Nanobody substitutions at the interface with a HicA family toxin

Target, a type II toxin-antitoxin system HicA family toxin: MSEPLRAKSGELTADEILDILREGRRVIVEAEMLGGVHEVSLRHDGTTFYCDTPTTLHKHAEEEEMRNCIVKMGYAKDE

Starting nanobody (VHH): QVQLQESGGGLVQAGGSLRLSCAASGNTDLILEMGWYRQAPGKERELVAGIDLLGVIRYADSVKGRFTISRDNAKNTVYLQMNSLKPEDTAVYYCAVLARLSPRSSRKIIYWGQGTQVTVSS

The site combined a strand and loop running from target Glu32 to His38, a second stretch around Thr53 to His58, and a helix carrying Val71, Lys72 and Met73, followed by a loop out to Asp78. The starting nanobody reached it with all three CDRs and some framework residues. Numbering is sequential along each chain, so it does not follow an antibody scheme.

All structures and effects here were computed, with designs judged at the predicted interface, and none was measured. Substitutions always refer to the nanobody. Each mutant was built on, and compared with, the best design up to that point, called the reference.

1. R58T with S106Y had a neutral predicted effect, and the starting design remained the reference. In CDR2, Arg58 had rested against target His38, which the shorter threonine hardly reached. In CDR3, Ser106 had hydrogen-bonded to target Asp78, whereas tyrosine lay against target Ser9, Gly10 and Lys77. The new packing may have offset the lost contacts.

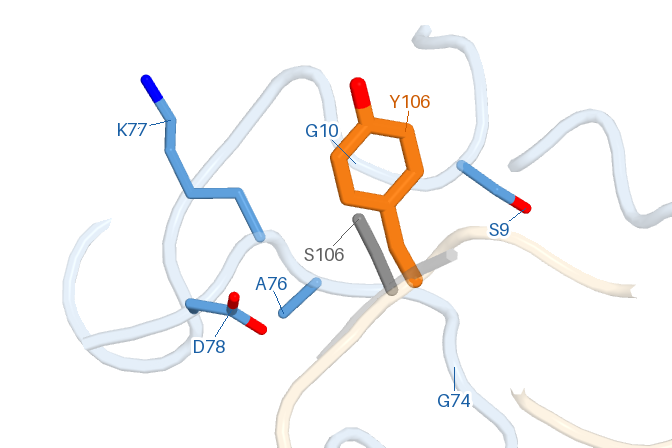
S106Y near target Ser9, Gly10, Lys77 and Asp78, with the old side chain gray, the new one orange and target residues blue. Dashes in these pictures mark polar contacts in a single prediction; a bond that most other predictions lack is treated as absent in the text.

2. L98R and R104G, both in CDR3, also came out neutral in the prediction and were not kept. Leu98 had covered target Met33 and Leu34. Arginine kept the Leu34 contact and traded Met33 for packing and a hydrogen bond to the backbone at target Glu32. Position 104 only grazed target Asp78 with either residue.

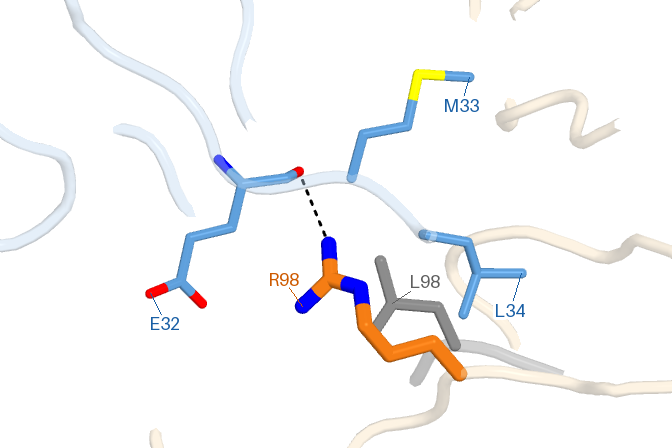
L98R beside target Glu32, Met33 and Leu34.

3. The predicted effect of E33D, D52N and R58L was positive, making this mutant the reference. Asp33 in CDR1 preserved the glutamate's contacts with target Met33 and Leu34, including the hydrogen bond to the Leu34 backbone. Asn52 in CDR2 sat more loosely against target Met33 than aspartate had. Leu58 lay on target Met33, Gly35 and Gly36, where arginine had leaned on His38. Methionine and glycines offer an uncharged surface that plausibly suits leucine, and removing the charge at 52 could also have helped, but no substitution was isolated.

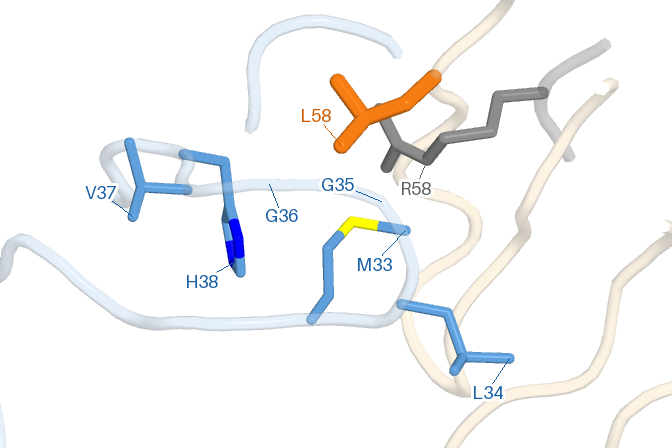
R58L against the target segment from Met33 to His38.

4. G50S with N52W made no appreciable predicted difference, so the reference stood. Ser50 in CDR2 reached target Leu34, which glycine had scarcely met, and Trp52 spread over target Met33, His38 and Val40. Meanwhile, binder Leu47, Leu54 and Val56 each lost some packing. The large ring was accommodated, but it seems to have redistributed contacts without a net gain.

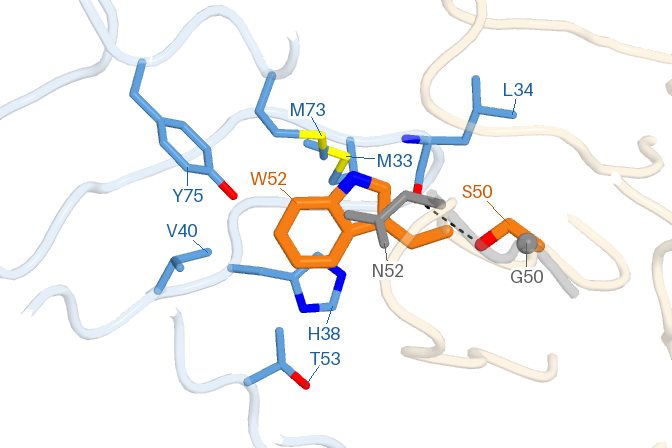
N52W and G50S with target Met33, Leu34, His38 and Val40.

5. For D33F with M34W in CDR1, the predicted effect was strongly negative. No reliable complex emerged, and the mutant was dropped. Phenylalanine could not supply the side-chain hydrogen bond that Asp33 had made to the target Leu34 backbone. Binder Met34 had little target contact and usually points into a nanobody's core, so tryptophan there may have disturbed the loop.

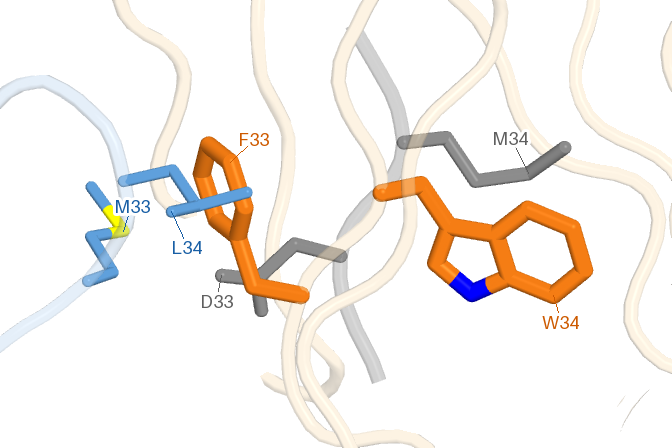
D33F and M34W near target Met33 and Leu34.

6. L32G, G50L and S106A were also discarded after a strongly negative predicted effect. The binder could not be placed with confidence, leaving only the old contacts as a guide. Leu32 in CDR1 had merely brushed target Lys72, and Ser106 had bonded to target Asp78 through a hydroxyl that alanine lacks. Gly50 lay near target Met33 and Leu34, where leucine may have been too bulky.

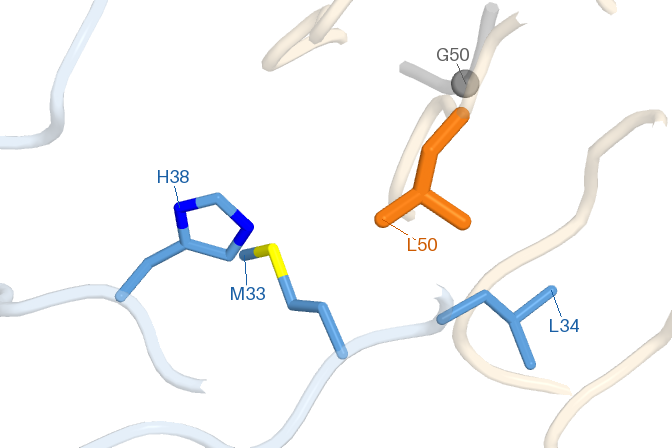
G50L near target Met33, Leu34 and His38.

7. Pairing L98R with I110T gave a positive predicted effect and a new reference. Leu98 had contacted only target Leu34 in this background. Arginine extended along target Glu32, Met33 and Leu34 and hydrogen-bonded to the Glu32 backbone, a good use of its long aliphatic stem and polar tip. Thr110 in CDR3 largely gave up isoleucine's contact with target Leu34, while binder Ala96 gained one and framework Tyr37 bonded to the target Gly35 backbone. Since L98R had been part of a neutral result in mutant 2, its partner or the background probably mattered.

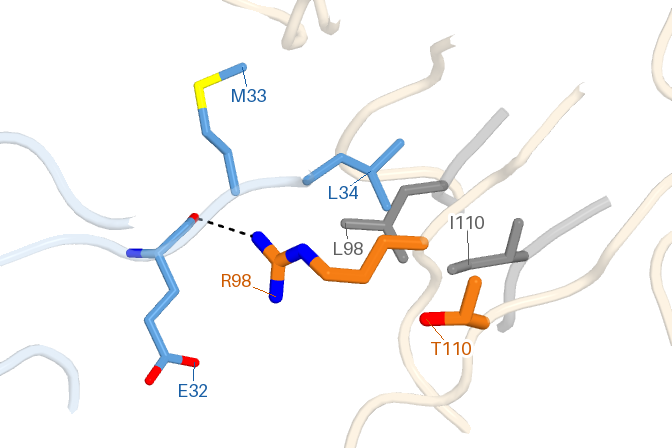
L98R and I110T around target Glu32, Met33 and Leu34.

8. L32Q with L54I had a negative predicted effect and was set aside. Gln32 added a hydrogen bond to the backbone of target Lys72, which leucine had hardly touched. In CDR2, Leu54 had nestled against target His58, Cys69 and Met73, with its backbone bonded to His58. Isoleucine lost that bond and the Cys69 contact, suggesting that a side chain branched next to the backbone fitted less well.

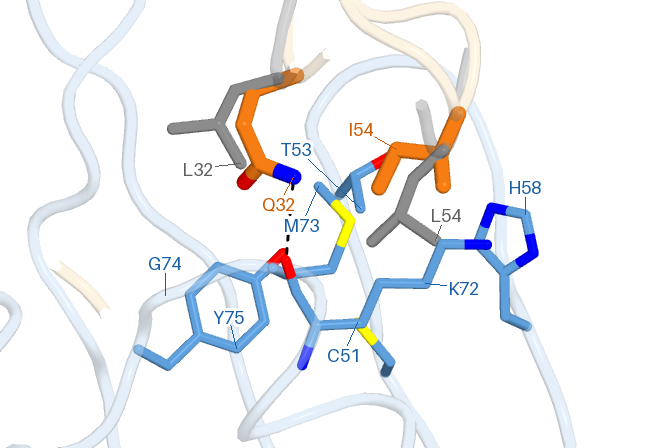
L54I and L32Q with target His58, Lys72 and Met73.

9. Three CDR2 substitutions, I51Y, L54K and V56N, produced a large negative predicted effect and were not retained. There was no trustworthy model of the complex. Ile51 had been marginal to the interface, but Leu54 had occupied the patch by target Met73, and Val56 had touched target Met33, His38, Thr53 and Pro54. A charge and a polar amide probably suited these snug packing positions poorly, though Tyr51 could also have strained the fold.

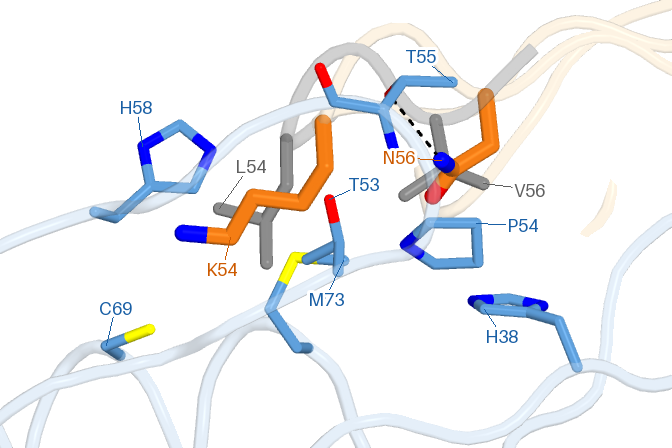
L54K and V56N among target His38, Thr53, Pro54, His58, Cys69 and Met73.

10. With L53I and L58Y in CDR2, the predicted effect was strongly negative, leaving the reference unchanged. Leu53 had spanned target Lys72 and Met73, but isoleucine held only Met73. Tyr58 kept leucine's contact with target Gly35 and lost Met33. Hydrogen bonds from binder Tyr37 and Arg100 to the target backbone also disappeared. Both replacements were still largely hydrophobic, so shape was the likelier problem.

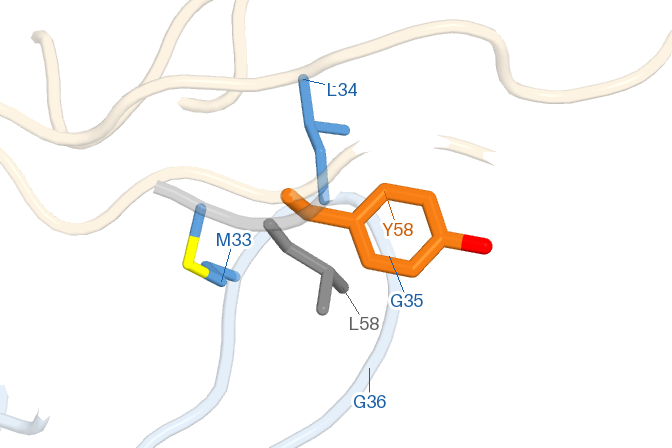
L58Y beside target Met33, Leu34, Gly35 and Gly36.

11. G50A with I57L became the reference, as its predicted effect was positive. The alanine methyl reached target Leu34, whereas glycine had only skimmed Met33. Position 57 in CDR2 stayed at the edge of target Thr55, and the backbone of binder Leu54 regained a hydrogen bond to target Thr56. Filling a small gap with a nonpolar group would fit the neutral mutant containing Ser50 and the poor one containing Leu50, although none of these was tested alone.

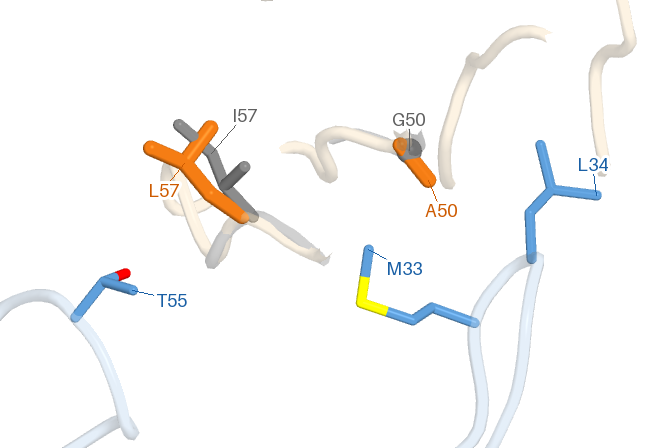
G50A and I57L with target Met33, Leu34 and Thr55.

12. D33Q with R98S was rejected on a strongly negative predicted effect. Gln33 lay against target Met33 and Leu34 but lacked aspartate's hydrogen bond to the Leu34 backbone. Ser98 retained only the Leu34 contact, giving up arginine's packing on target Glu32 and Met33 and its bond to the Glu32 backbone. Losing polar anchors on both sides of target Met33 could explain the size of the drop.

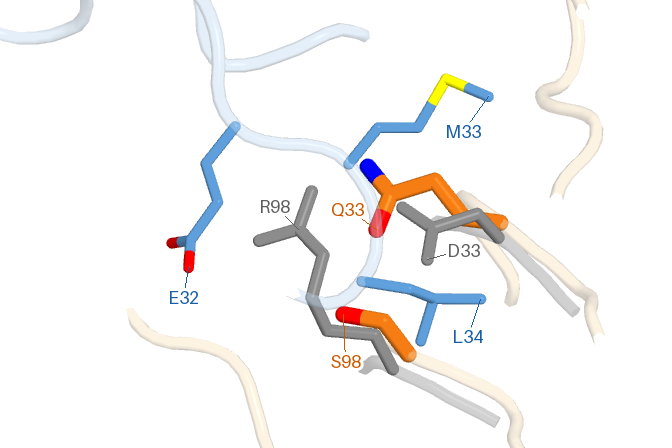
D33Q and R98S next to target Glu32, Met33 and Leu34.

13. The predicted effect of D33E with V56P was strongly negative too, and neither was carried forward. The binder found no dependable placement. Glutamate had made the same bond as Asp33 to target Leu34 in the starting design, which makes proline the likelier cause. It replaced the valine seated among target Met33, His38, Thr53 and Pro54, and its rigid ring may have distorted the CDR2 turn.

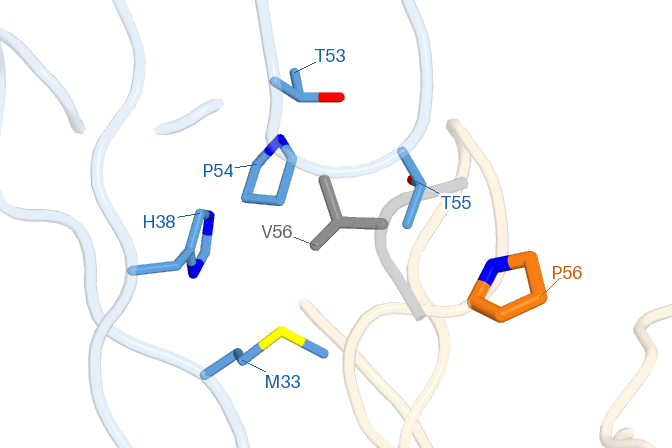
V56P laid onto the earlier design's pose, with target Met33, His38, Thr53 and Pro54.

14. L32N with R104M gave a positive predicted effect and took over as the reference. Asn32 hydrogen-bonded to the backbone of target Lys72, where leucine had made only a glancing contact. An amide suits the exposed backbone at a helix end, although Gln32 had made this bond in a mutant that fared worse. Met104 remained peripheral, near target Val71 and Asp78. Binder Arg100 lost its bond to the Val71 backbone and sat close to the like-charged Lys72, so the gain came despite a possible repulsion.

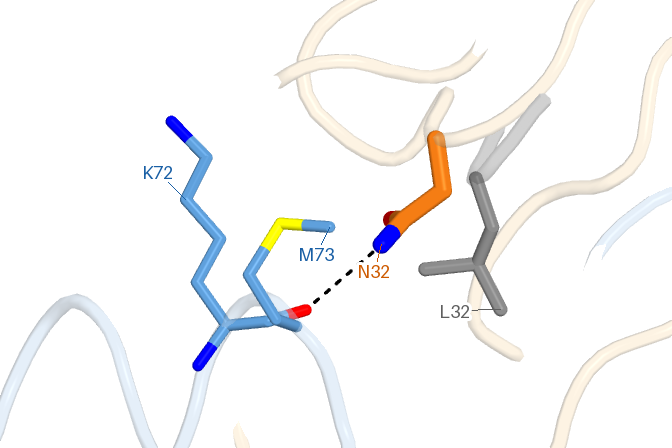
L32N beside target Lys72 and Met73.

15. L53Y with L57E had a strongly negative predicted effect and was not adopted. Tyr53 touched target Lys72 and Met73 just as leucine had, and Glu57, like Leu57, barely reached target Thr55. The bond from the binder Leu54 backbone to target Thr56 was lost, but the contacts did not otherwise explain so large a drop.

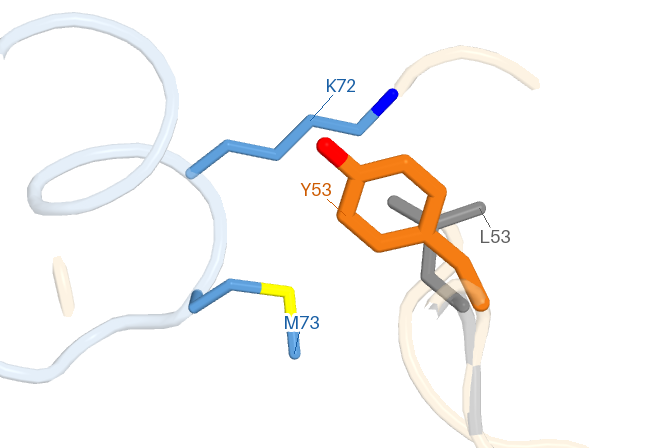
L53Y against target Lys72 and Met73.

16. D33L and N52F together were strongly negative in the prediction, and the reference was kept. No credible complex was obtained. Leucine removed the carboxylate that had bonded to the target Leu34 backbone, while phenylalanine replaced an asparagine resting on target Met33. Tryptophan had been tolerated at 52 in an earlier background, so the loss of Asp33 was the more likely cause.

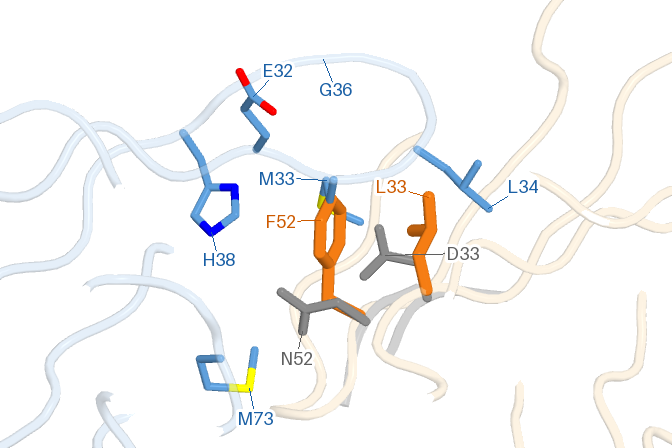
N52F and D33L laid onto the earlier design's pose, with target Met33, Leu34, His38 and Met73.

17. For N32S with L54V, the predicted effect was large and negative, so both were dropped. Ser32 made no stable target contact, losing asparagine's bond to the Lys72 backbone. Val54 still touched target Thr53, His58 and Met73, but its backbone bonded to Thr55 instead of Thr56 and His58. As with isoleucine, branching next to the backbone may have shifted the loop.

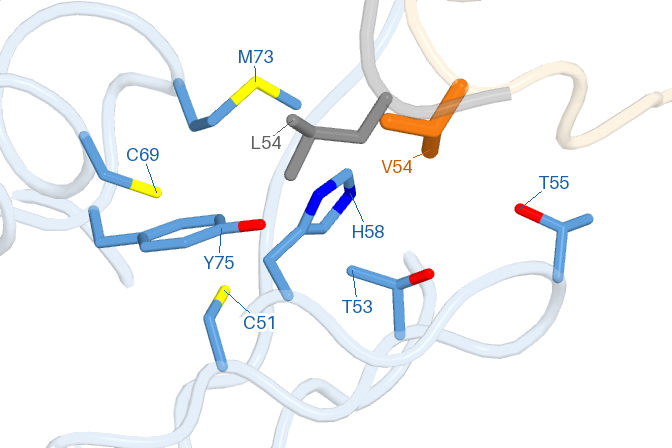
L54V among target Thr53, Thr55, His58 and Met73.

The best design overall was mutant 14, carrying L32N, E33D, G50A, D52N, I57L, R58L, L98R, R104M and I110T. It was predicted to be far better than the start, though its modelled interface was only moderately confident.

Final nanobody: QVQLQESGGGLVQAGGSLRLSCAASGNTDLINDMGWYRQAPGKERELVAAINLLGVLLYADSVKGRFTISRDNAKNTVYLQMNSLKPEDTAVYYCAVRARLSPMSSRKITYWGQGTQVTVSS

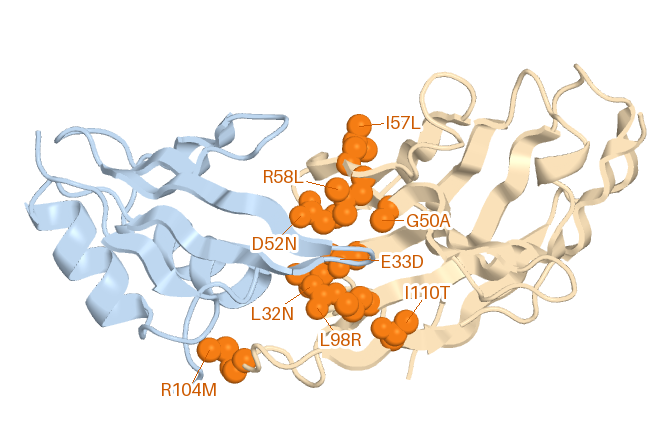
The whole final complex, with the target pale blue, the binder pale orange and side chains that differ from the start as orange spheres.

The predictions favored a binder that surrounded target Met33 and Leu34 with compact nonpolar side chains, namely Ala50, Val56, Leu58 and Ala96, while hydrogen-bonding to the nearby target backbone through Asp33, Tyr37 and Arg98. Around target His58, Lys72 and Met73, they favored leucines at binder positions 53 and 54, with the CDR2 backbone bonded to the target's Thr55 to His58 stretch. Binder Asn32 and Ser106 supplied polar contacts to target Lys72 and Asp78.

They disfavored mutants that lost the carboxylate at binder position 33, replaced either leucine at 53 or 54, put proline or asparagine at 56, or placed leucine at 50 or tyrosine at 58. Because every mutant combined substitutions, these preferences are inferences, best supported at positions 33 and 54, where several different replacements pointed the same way.